# Exploring a minibinder for an archaeal acylphosphatase

The target is an archaeal acylphosphatase: MKRVHIFISGIVQGVFFRSNIKEKANKLNLKGFVKNLPNGKVEAIFEGKEENINEILKFCKKGPSGANIKDVEIKEGKVNNEFNSFEVRY

The starting minibinder is: QYPKFKYFGQDYYLKDLSKDKDGNYVLTLLGKKGNEYYKAKVYLSKEEFKGYKDYVKKLLKLQ

Predicted complex (target, then binder):
């Protein structure tokens, strides 16, 4: 079990990024959230099995049509079981 | 030339290892999407860095 906290910069809001991440995270049995930040970044936390985190990070780096990723910050952390589902936050 | 570095199943180039003001280890990676590069920074506590330490130091010494 792993936990990653990420911040993605670029053209990442208004391109259905959050809804696509939620759909993929659910298929991968990941918990956490994804959120648009006021500064234009996308923030997410993924908790789950490492192989599924590998897949969601691959998905995030590809991004949906219209997205353009400029920078990524990734903070590893310990799993604390704080999430029961994967949600879009506002 | 920066050495190749795999992180969470993805290929990057390892540009640098540094520390931030709080004592975290920071890996500066370059990712490629199409013909463009982007920067990825990975922040690791001392404990988390232990698993990467020998690999990262070997790669940077070969430059």
């Amino acid at each position: 079990m792993k936990r990653v906290h990420i911040f993605i910069s670029g053209i990442v809001q208004g391109v259905f990024f959050r809804s696509n991440i939620k759909e993929k995270a659910n298929k991968l049995n990941l918990k956490g959230f994804v959120k648009n930040l006021p500064n234009g970044k996308v923030e997410a936390i993924f908790e789950g099995k490492e192989e599924n985190i590998n897949e969601i990070l691959k998905f995030c780096k590809k991004g949906p049509s219209g997205a353009n990723i400029k920078d990524v910050e990734i903070k590893e952390g310990k799993v604390n079981n704080e999430f029961n589902s994967f949600e879009v936050r506002y | 030339q920066y050495p190749k570095f795999k992180y969470f199943g993805q290929d990057y180039y390892l540009k640098d290892l540094s520390k931030d003001k709080d004592g975290n280890y920071v890996l500066t990676l370059l990712g490629k999407k199409g013909n463009e590069y982007y920067k990825a920074k990975v922040y690791l506590s001392k404990e988390e860095f232990k698993g990467y330490k020998d690999y990262v130091k070997k790669l940077l010494k070969l430059q």

All structures and binding effects here are computed rather than measured.

## Phe8Trp

What does Phe8Trp do to affinity for the target? It lowers predicted affinity, so the starting design remains the baseline. Phe8, in a binder loop, nestles among the target's Val4, Glu50, Ile53, Asn54, Leu57 and Glu76. Tryptophan keeps these neighbours and hydrogen-bonds to Glu76, so the contacts show no obvious loss. Perhaps the larger ring fits less comfortably.

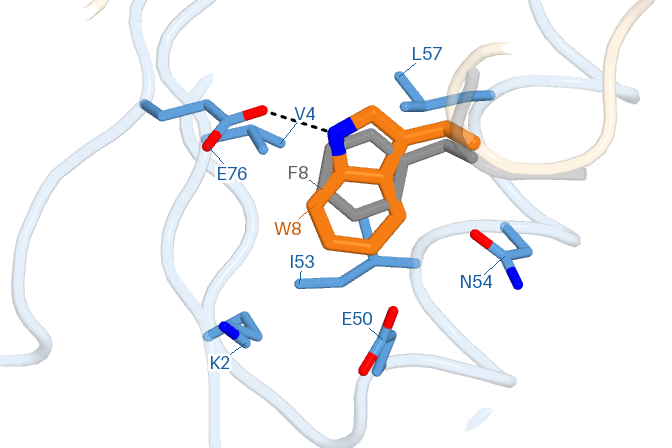
Phe8Trp, with the old side chain gray, the new one orange, and target residues including Val4, Ile53, Leu57 and Glu76 blue. Here and below, any dashes link polar atoms that lie close in one sampled model; the text goes by what most predictions agree on, which may be fewer bonds.

## Lys33Gln

Would Lys33Gln bind less well than the baseline? No, it is predicted to bind better. On binder strand 3, lysine hydrogen-bonds to the backbone of target Lys62. Glutamine keeps that bond, adds one to the backbone of target Ile69 and rests against that residue. Its amide can both donate and accept hydrogen bonds, which may suit this exposed backbone. This variant becomes the baseline.

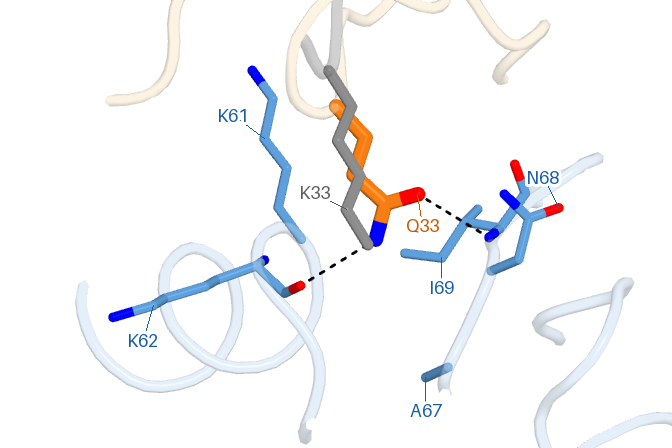
Lys33Gln beside target Lys62, Ala67, Asn68 and Ile69.

## Tyr43Ala/Glu48Trp

Should we prioritize Tyr43Ala/Glu48Trp? No, predicted binding falls sharply. Tyr43, on binder strand 4, lies against target Glu73 and Lys75, while Glu48, in the binder's helix, touches target Glu76 and bonds to the backbone of Gly77. The variant cannot be placed reliably on the target, so its contacts offer no explanation, and we cannot divide the blame.

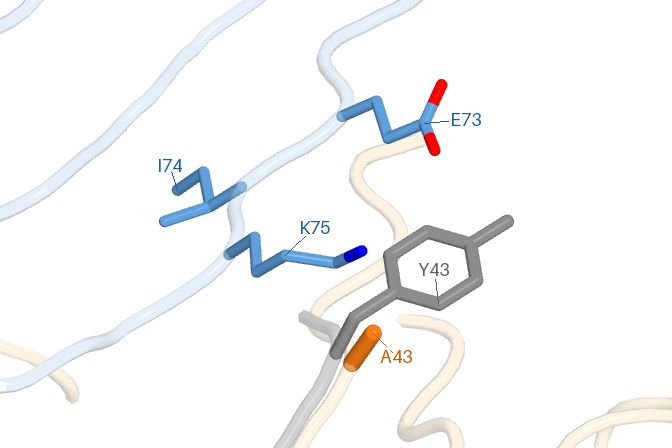
Tyr43Ala with target Glu73, Ile74 and Lys75.

## Lys39Val

Should Lys39Val be avoided? Not necessarily; its computed effect is neutral. Before and after, this position on binder strand 4 pairs with target Val72 through the backbone, a bond that valine can make as readily as lysine. The baseline stays.

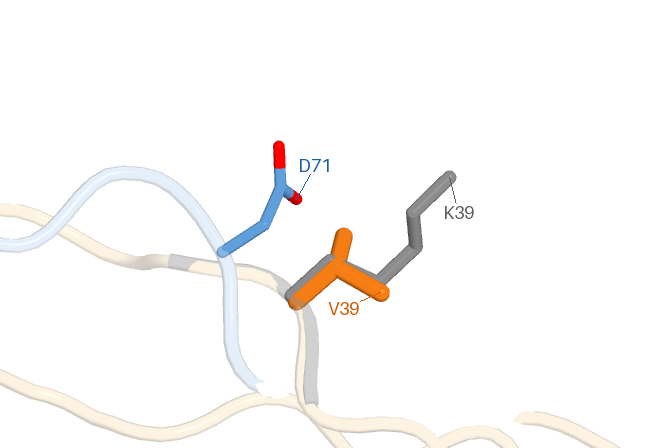
Lys39Val near target Asp71.

## Tyr38Asn

How would you characterise Tyr38Asn? It impairs predicted binding. The tyrosine on binder strand 4 leans on target Lys61, Ile69, Lys70 and Val72, whereas asparagine makes only a backbone bond to Lys70. Binder Gln33 also loses its contacts, although binder Tyr12 now reaches target Lys61. The ring probably helps seat this whole region.

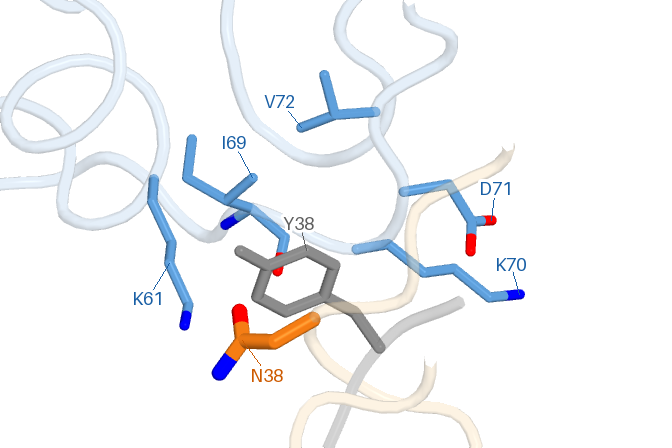
Tyr38Asn among target Lys61, Ile69, Lys70 and Val72.

## Phe8Tyr/Lys39Asn

What happens to affinity with Phe8Tyr/Lys39Asn? Nothing meaningful is predicted, and the baseline stands. Tyrosine retains nearly all of phenylalanine's contacts, while asparagine keeps the backbone bond to target Val72 and adds one to Lys70. Binder Glu48 sits near the like charge of target Glu76, so small gains and costs may cancel.

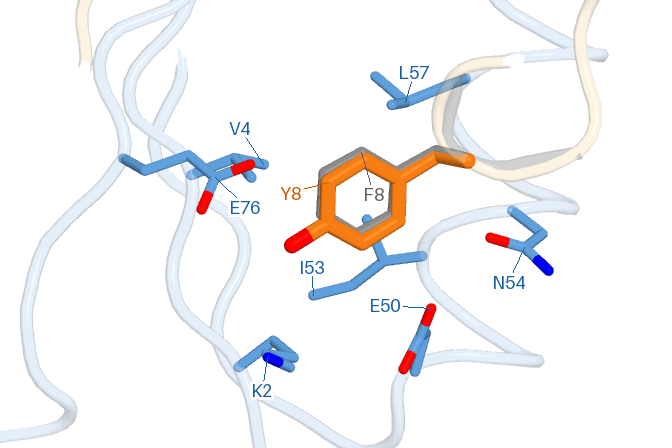
Phe8Tyr among target Val4, Ile53, Leu57 and Glu76.

## Leu44Tyr/Tyr52Asn

Would Leu44Tyr/Tyr52Asn bind less well than the baseline? Yes, far less well, by prediction. On binder strand 4, Tyr44 preserves leucine's contact with target Glu76 and adds a hydrogen bond. In the binder's helix, however, the shorter Asn52 loses tyrosine's bond to that glutamate, and Glu48 loses contact too. Disengaging the helix may be the cost, though neither replacement is tested alone.

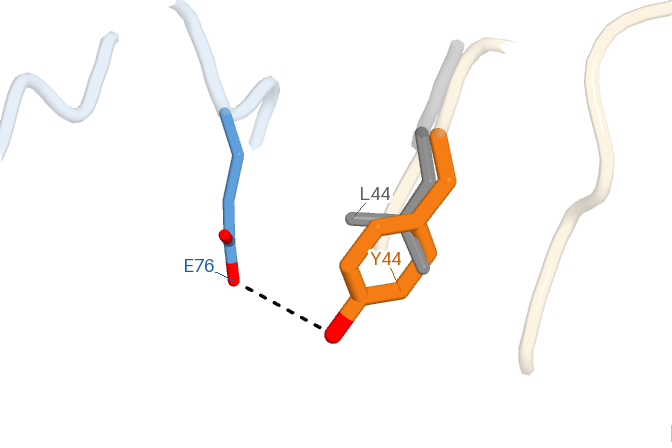
Leu44Tyr beside target Glu76.

## Gln10Asn/Lys39His

Does Gln10Asn/Lys39His deserve priority? Yes, predicted binding rises greatly. On binder strand 2, Asn10 still touches target Lys58, and its shorter amide finds the backbone of target Asn54. His39 simply retains the backbone bond to target Val72.

Elsewhere, binder Tyr12 meets target Lys61 and binder Gln33 bonds to the backbone of target Ala67, while binder Tyr43 loses its backbone bond to target Glu76. Asparagine's new bond is a plausible contributor, but the gain belongs to the pair. Both enter the baseline.

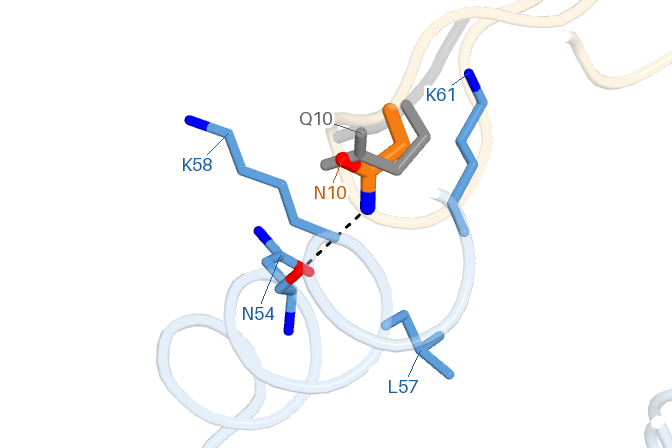
Gln10Asn with target Asn54, Leu57, Lys58 and Lys61.

## Tyr43Ala

Should we avoid Tyr43Ala on its own? Yes, modelled binding drops. Alanine keeps the backbone bond to target Ile74 but cannot reach across Glu73 and Lys75. Those charged target residues have hydrocarbon stems, and covering them with a ring appears to add something beyond strand pairing.

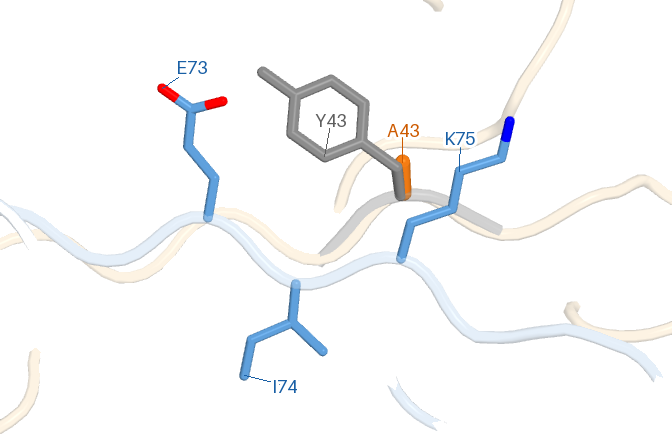
Tyr43Ala opposite target Glu73, Ile74 and Lys75.

## Tyr43Asp/Glu48Tyr

How does Tyr43Asp/Glu48Tyr fare? Predicted binding is severely impaired. Neither new residue holds a lasting contact, so these positions give up their grip on the target from Glu73 to Glu76. Aspartate removes the ring and may be repelled by target Glu73, though the helix replacement could also contribute.

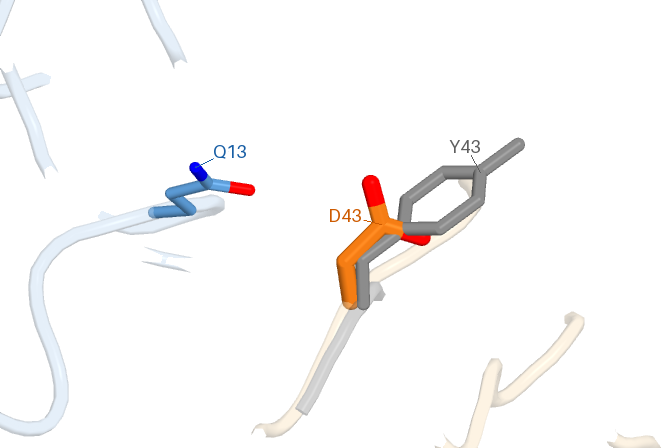
Tyr43Asp near target Gln13, with the old binder superimposed on the new pose.

## Phe8Lys/Gln33Lys

What does Phe8Lys/Gln33Lys do to affinity? It lowers the computed affinity steeply. Lys8 forms salt bridges with target Glu50 and Glu76 but abandons Lys2, Val4 and Ile53. Lys33 keeps the bond to target Ala67 and loses Lys62 and Ile69. Salt bridges may be poor compensation for a ring in a partly hydrophobic pocket, but this variant also undoes an earlier gain.

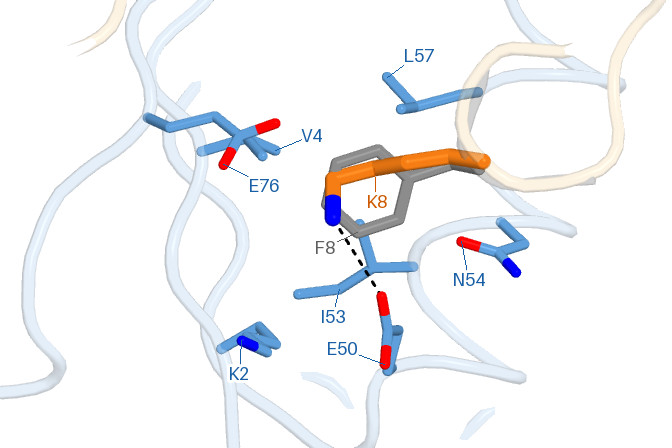
Phe8Lys among target Val4, Glu50, Ile53 and Glu76.

## Tyr12Leu/Tyr43His

Would Tyr12Leu/Tyr43His bind more weakly than the baseline? Yes, it is expected to be much weaker. On binder strand 2, leucine loses tyrosine's contact with target Lys61, and binder Gln33 lets go of target Ala67. His43 keeps its predecessor's contacts, even adding hydrogen bonds to target Glu73 and the Glu76 backbone. The broader surface of either tyrosine may matter more than those bonds.

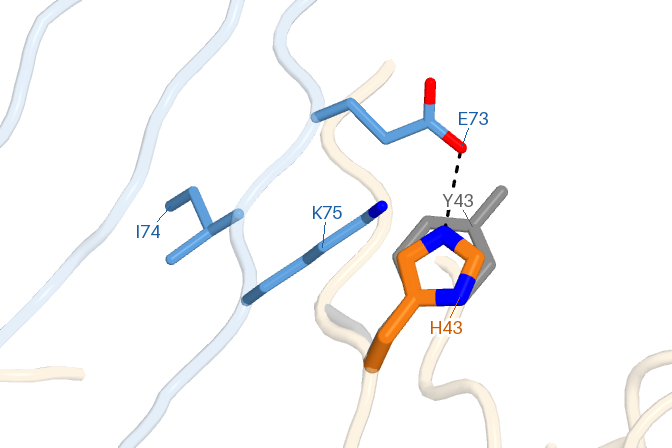
Tyr43His against target Glu73, Ile74 and Lys75.

## Gly31Ala/Ala40Val

Is Gly31Ala/Ala40Val one to prioritize? Yes, predicted binding rises. Gly31 on binder strand 3 only grazes target Lys61, and Ala40 on strand 4 scarcely reaches target Val72. Now Ala31 rests on Lys61, and Val40 on both Val72 and Ile74. Together, the small nonpolar additions probably fill spare room.

Binder Gln33 trades its bonds to target Lys62 and Ala67 for one to Asn68, binder Tyr43 regains its backbone bond to target Glu76, and binder Val42 leaves target Ile74. Both replacements join the baseline.

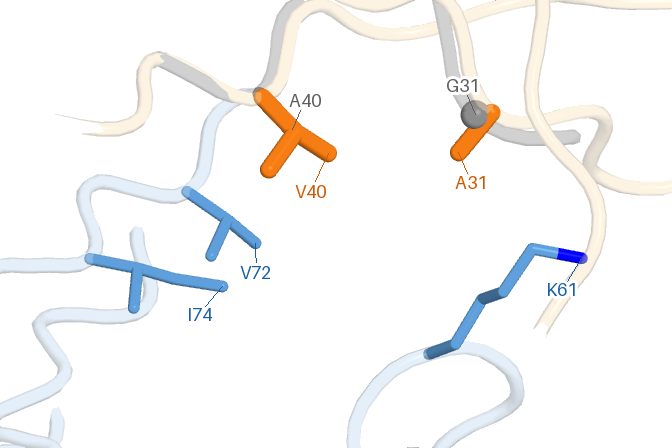
Gly31Ala/Ala40Val with target Lys61, Val72 and Ile74.

## Lys19Ile/His39Lys

Need we avoid Lys19Ile/His39Lys? Not necessarily; it is neutral in the predictions, and the baseline stays. Position 19, on binder strand 2, has no persistent target contact either way, and position 39 keeps its backbone bond to target Val72. That lysine can return hints that Asn10 drove the earlier paired gain.

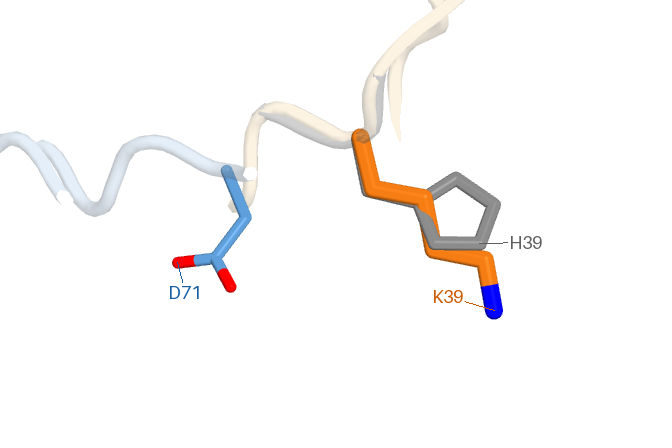
His39Lys near target Asp71.

## Lys41Arg/Gly51Pro

How should we describe Lys41Arg/Gly51Pro? Predicted binding is essentially unchanged. On binder strand 4, arginine preserves the backbone bonds to target Val72 and Ile74 and adds salt bridges to Asp71 and Glu73. Position 51, in the binder's helix, engages the target with neither residue. Proline could be masking a benefit, but the pair cannot tell us. Neither is carried forward.

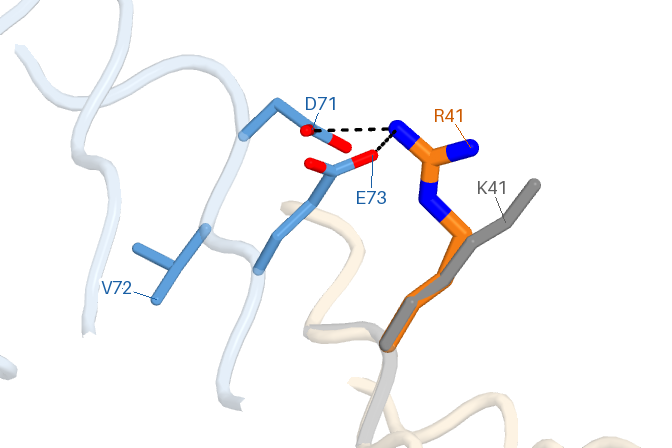
Lys41Arg with target Asp71, Val72 and Glu73.

## Tyr38Arg/Lys41Ala

Where does Tyr38Arg/Lys41Ala take affinity? Far lower, according to the prediction. In the baseline, binder Tyr38 bonds to the backbone of target Lys61 and covers Ile69, Lys70 and Val72, while binder Lys41 pairs with the target strand. No trustworthy arrangement emerges for the variant, so repulsion between arginine and the target's lysines is only a guess.

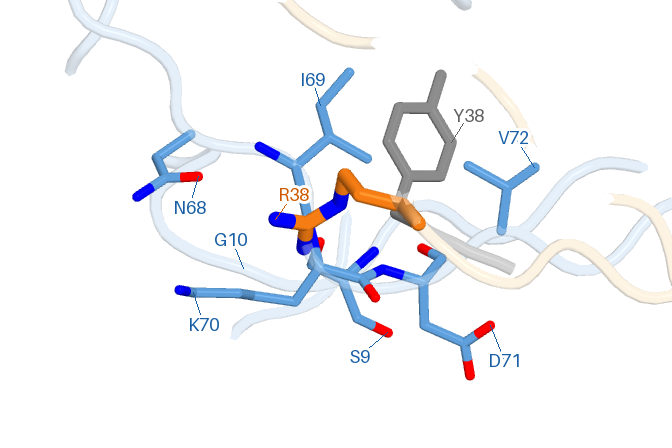
Tyr38Arg near target Ile69, Lys70 and Val72, with the variant superimposed on the earlier design's pose.

## Lys41Arg

Would Lys41Arg alone bind less well than the baseline? No, it is predicted to bind about as well, and it is not kept. The backbone bonds persist and a salt bridge forms with target Asp71. Such bridges compete with water, which may explain why neither arginine variant at this position gains.

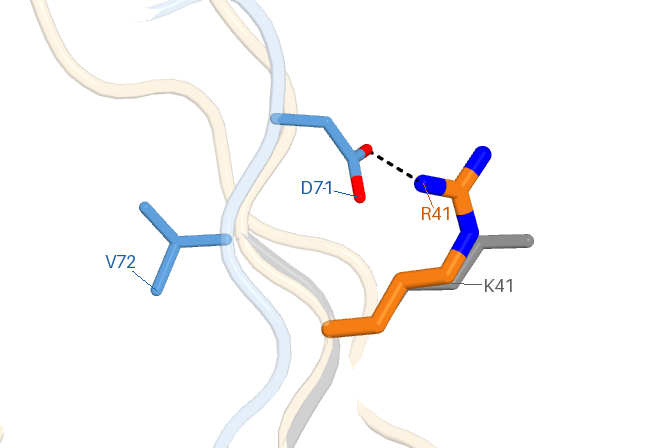
Lys41Arg beside target Asp71 and Val72.

## What the target wants

The best design carries Gln10Asn/Gly31Ala/Lys33Gln/Lys39His/Ala40Val and is predicted to bind far better than the start: QYPKFKYFGNDYYLKDLSKDKDGNYVLTLLAKQGNEYYHVKVYLSKEEFKGYKDYVKKLLKLQ

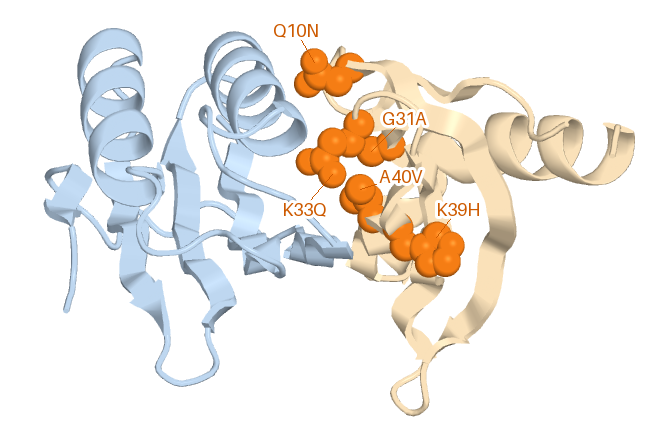
The final complex, with the target pale blue, the binder pale orange and side chains that differ from the start as orange spheres.

The predictions favor a binder strand whose positions 39, 41 and 43 pair through the backbone with target Val72, Ile74 and Glu76. Position 39 tolerates varied side chains, and position 41 takes lysine or arginine. Tyrosine is preferred at binder positions 38 and 43, and phenylalanine, or possibly tyrosine, at 8.

Around that core, they favor neutral amides at binder positions 10 and 33 that reach target backbone, and small nonpolar side chains together at 31 and 40. Binder Tyr12 and Tyr52 look worth keeping, although each is changed only as part of a pair.

They argue against stripping away the interface rings, enlarging binder Phe8 to tryptophan and, on evidence from paired replacements, putting charges at binder positions 8, 38 or 43. An extra salt bridge or hydrogen bond does not by itself ensure stronger predicted binding.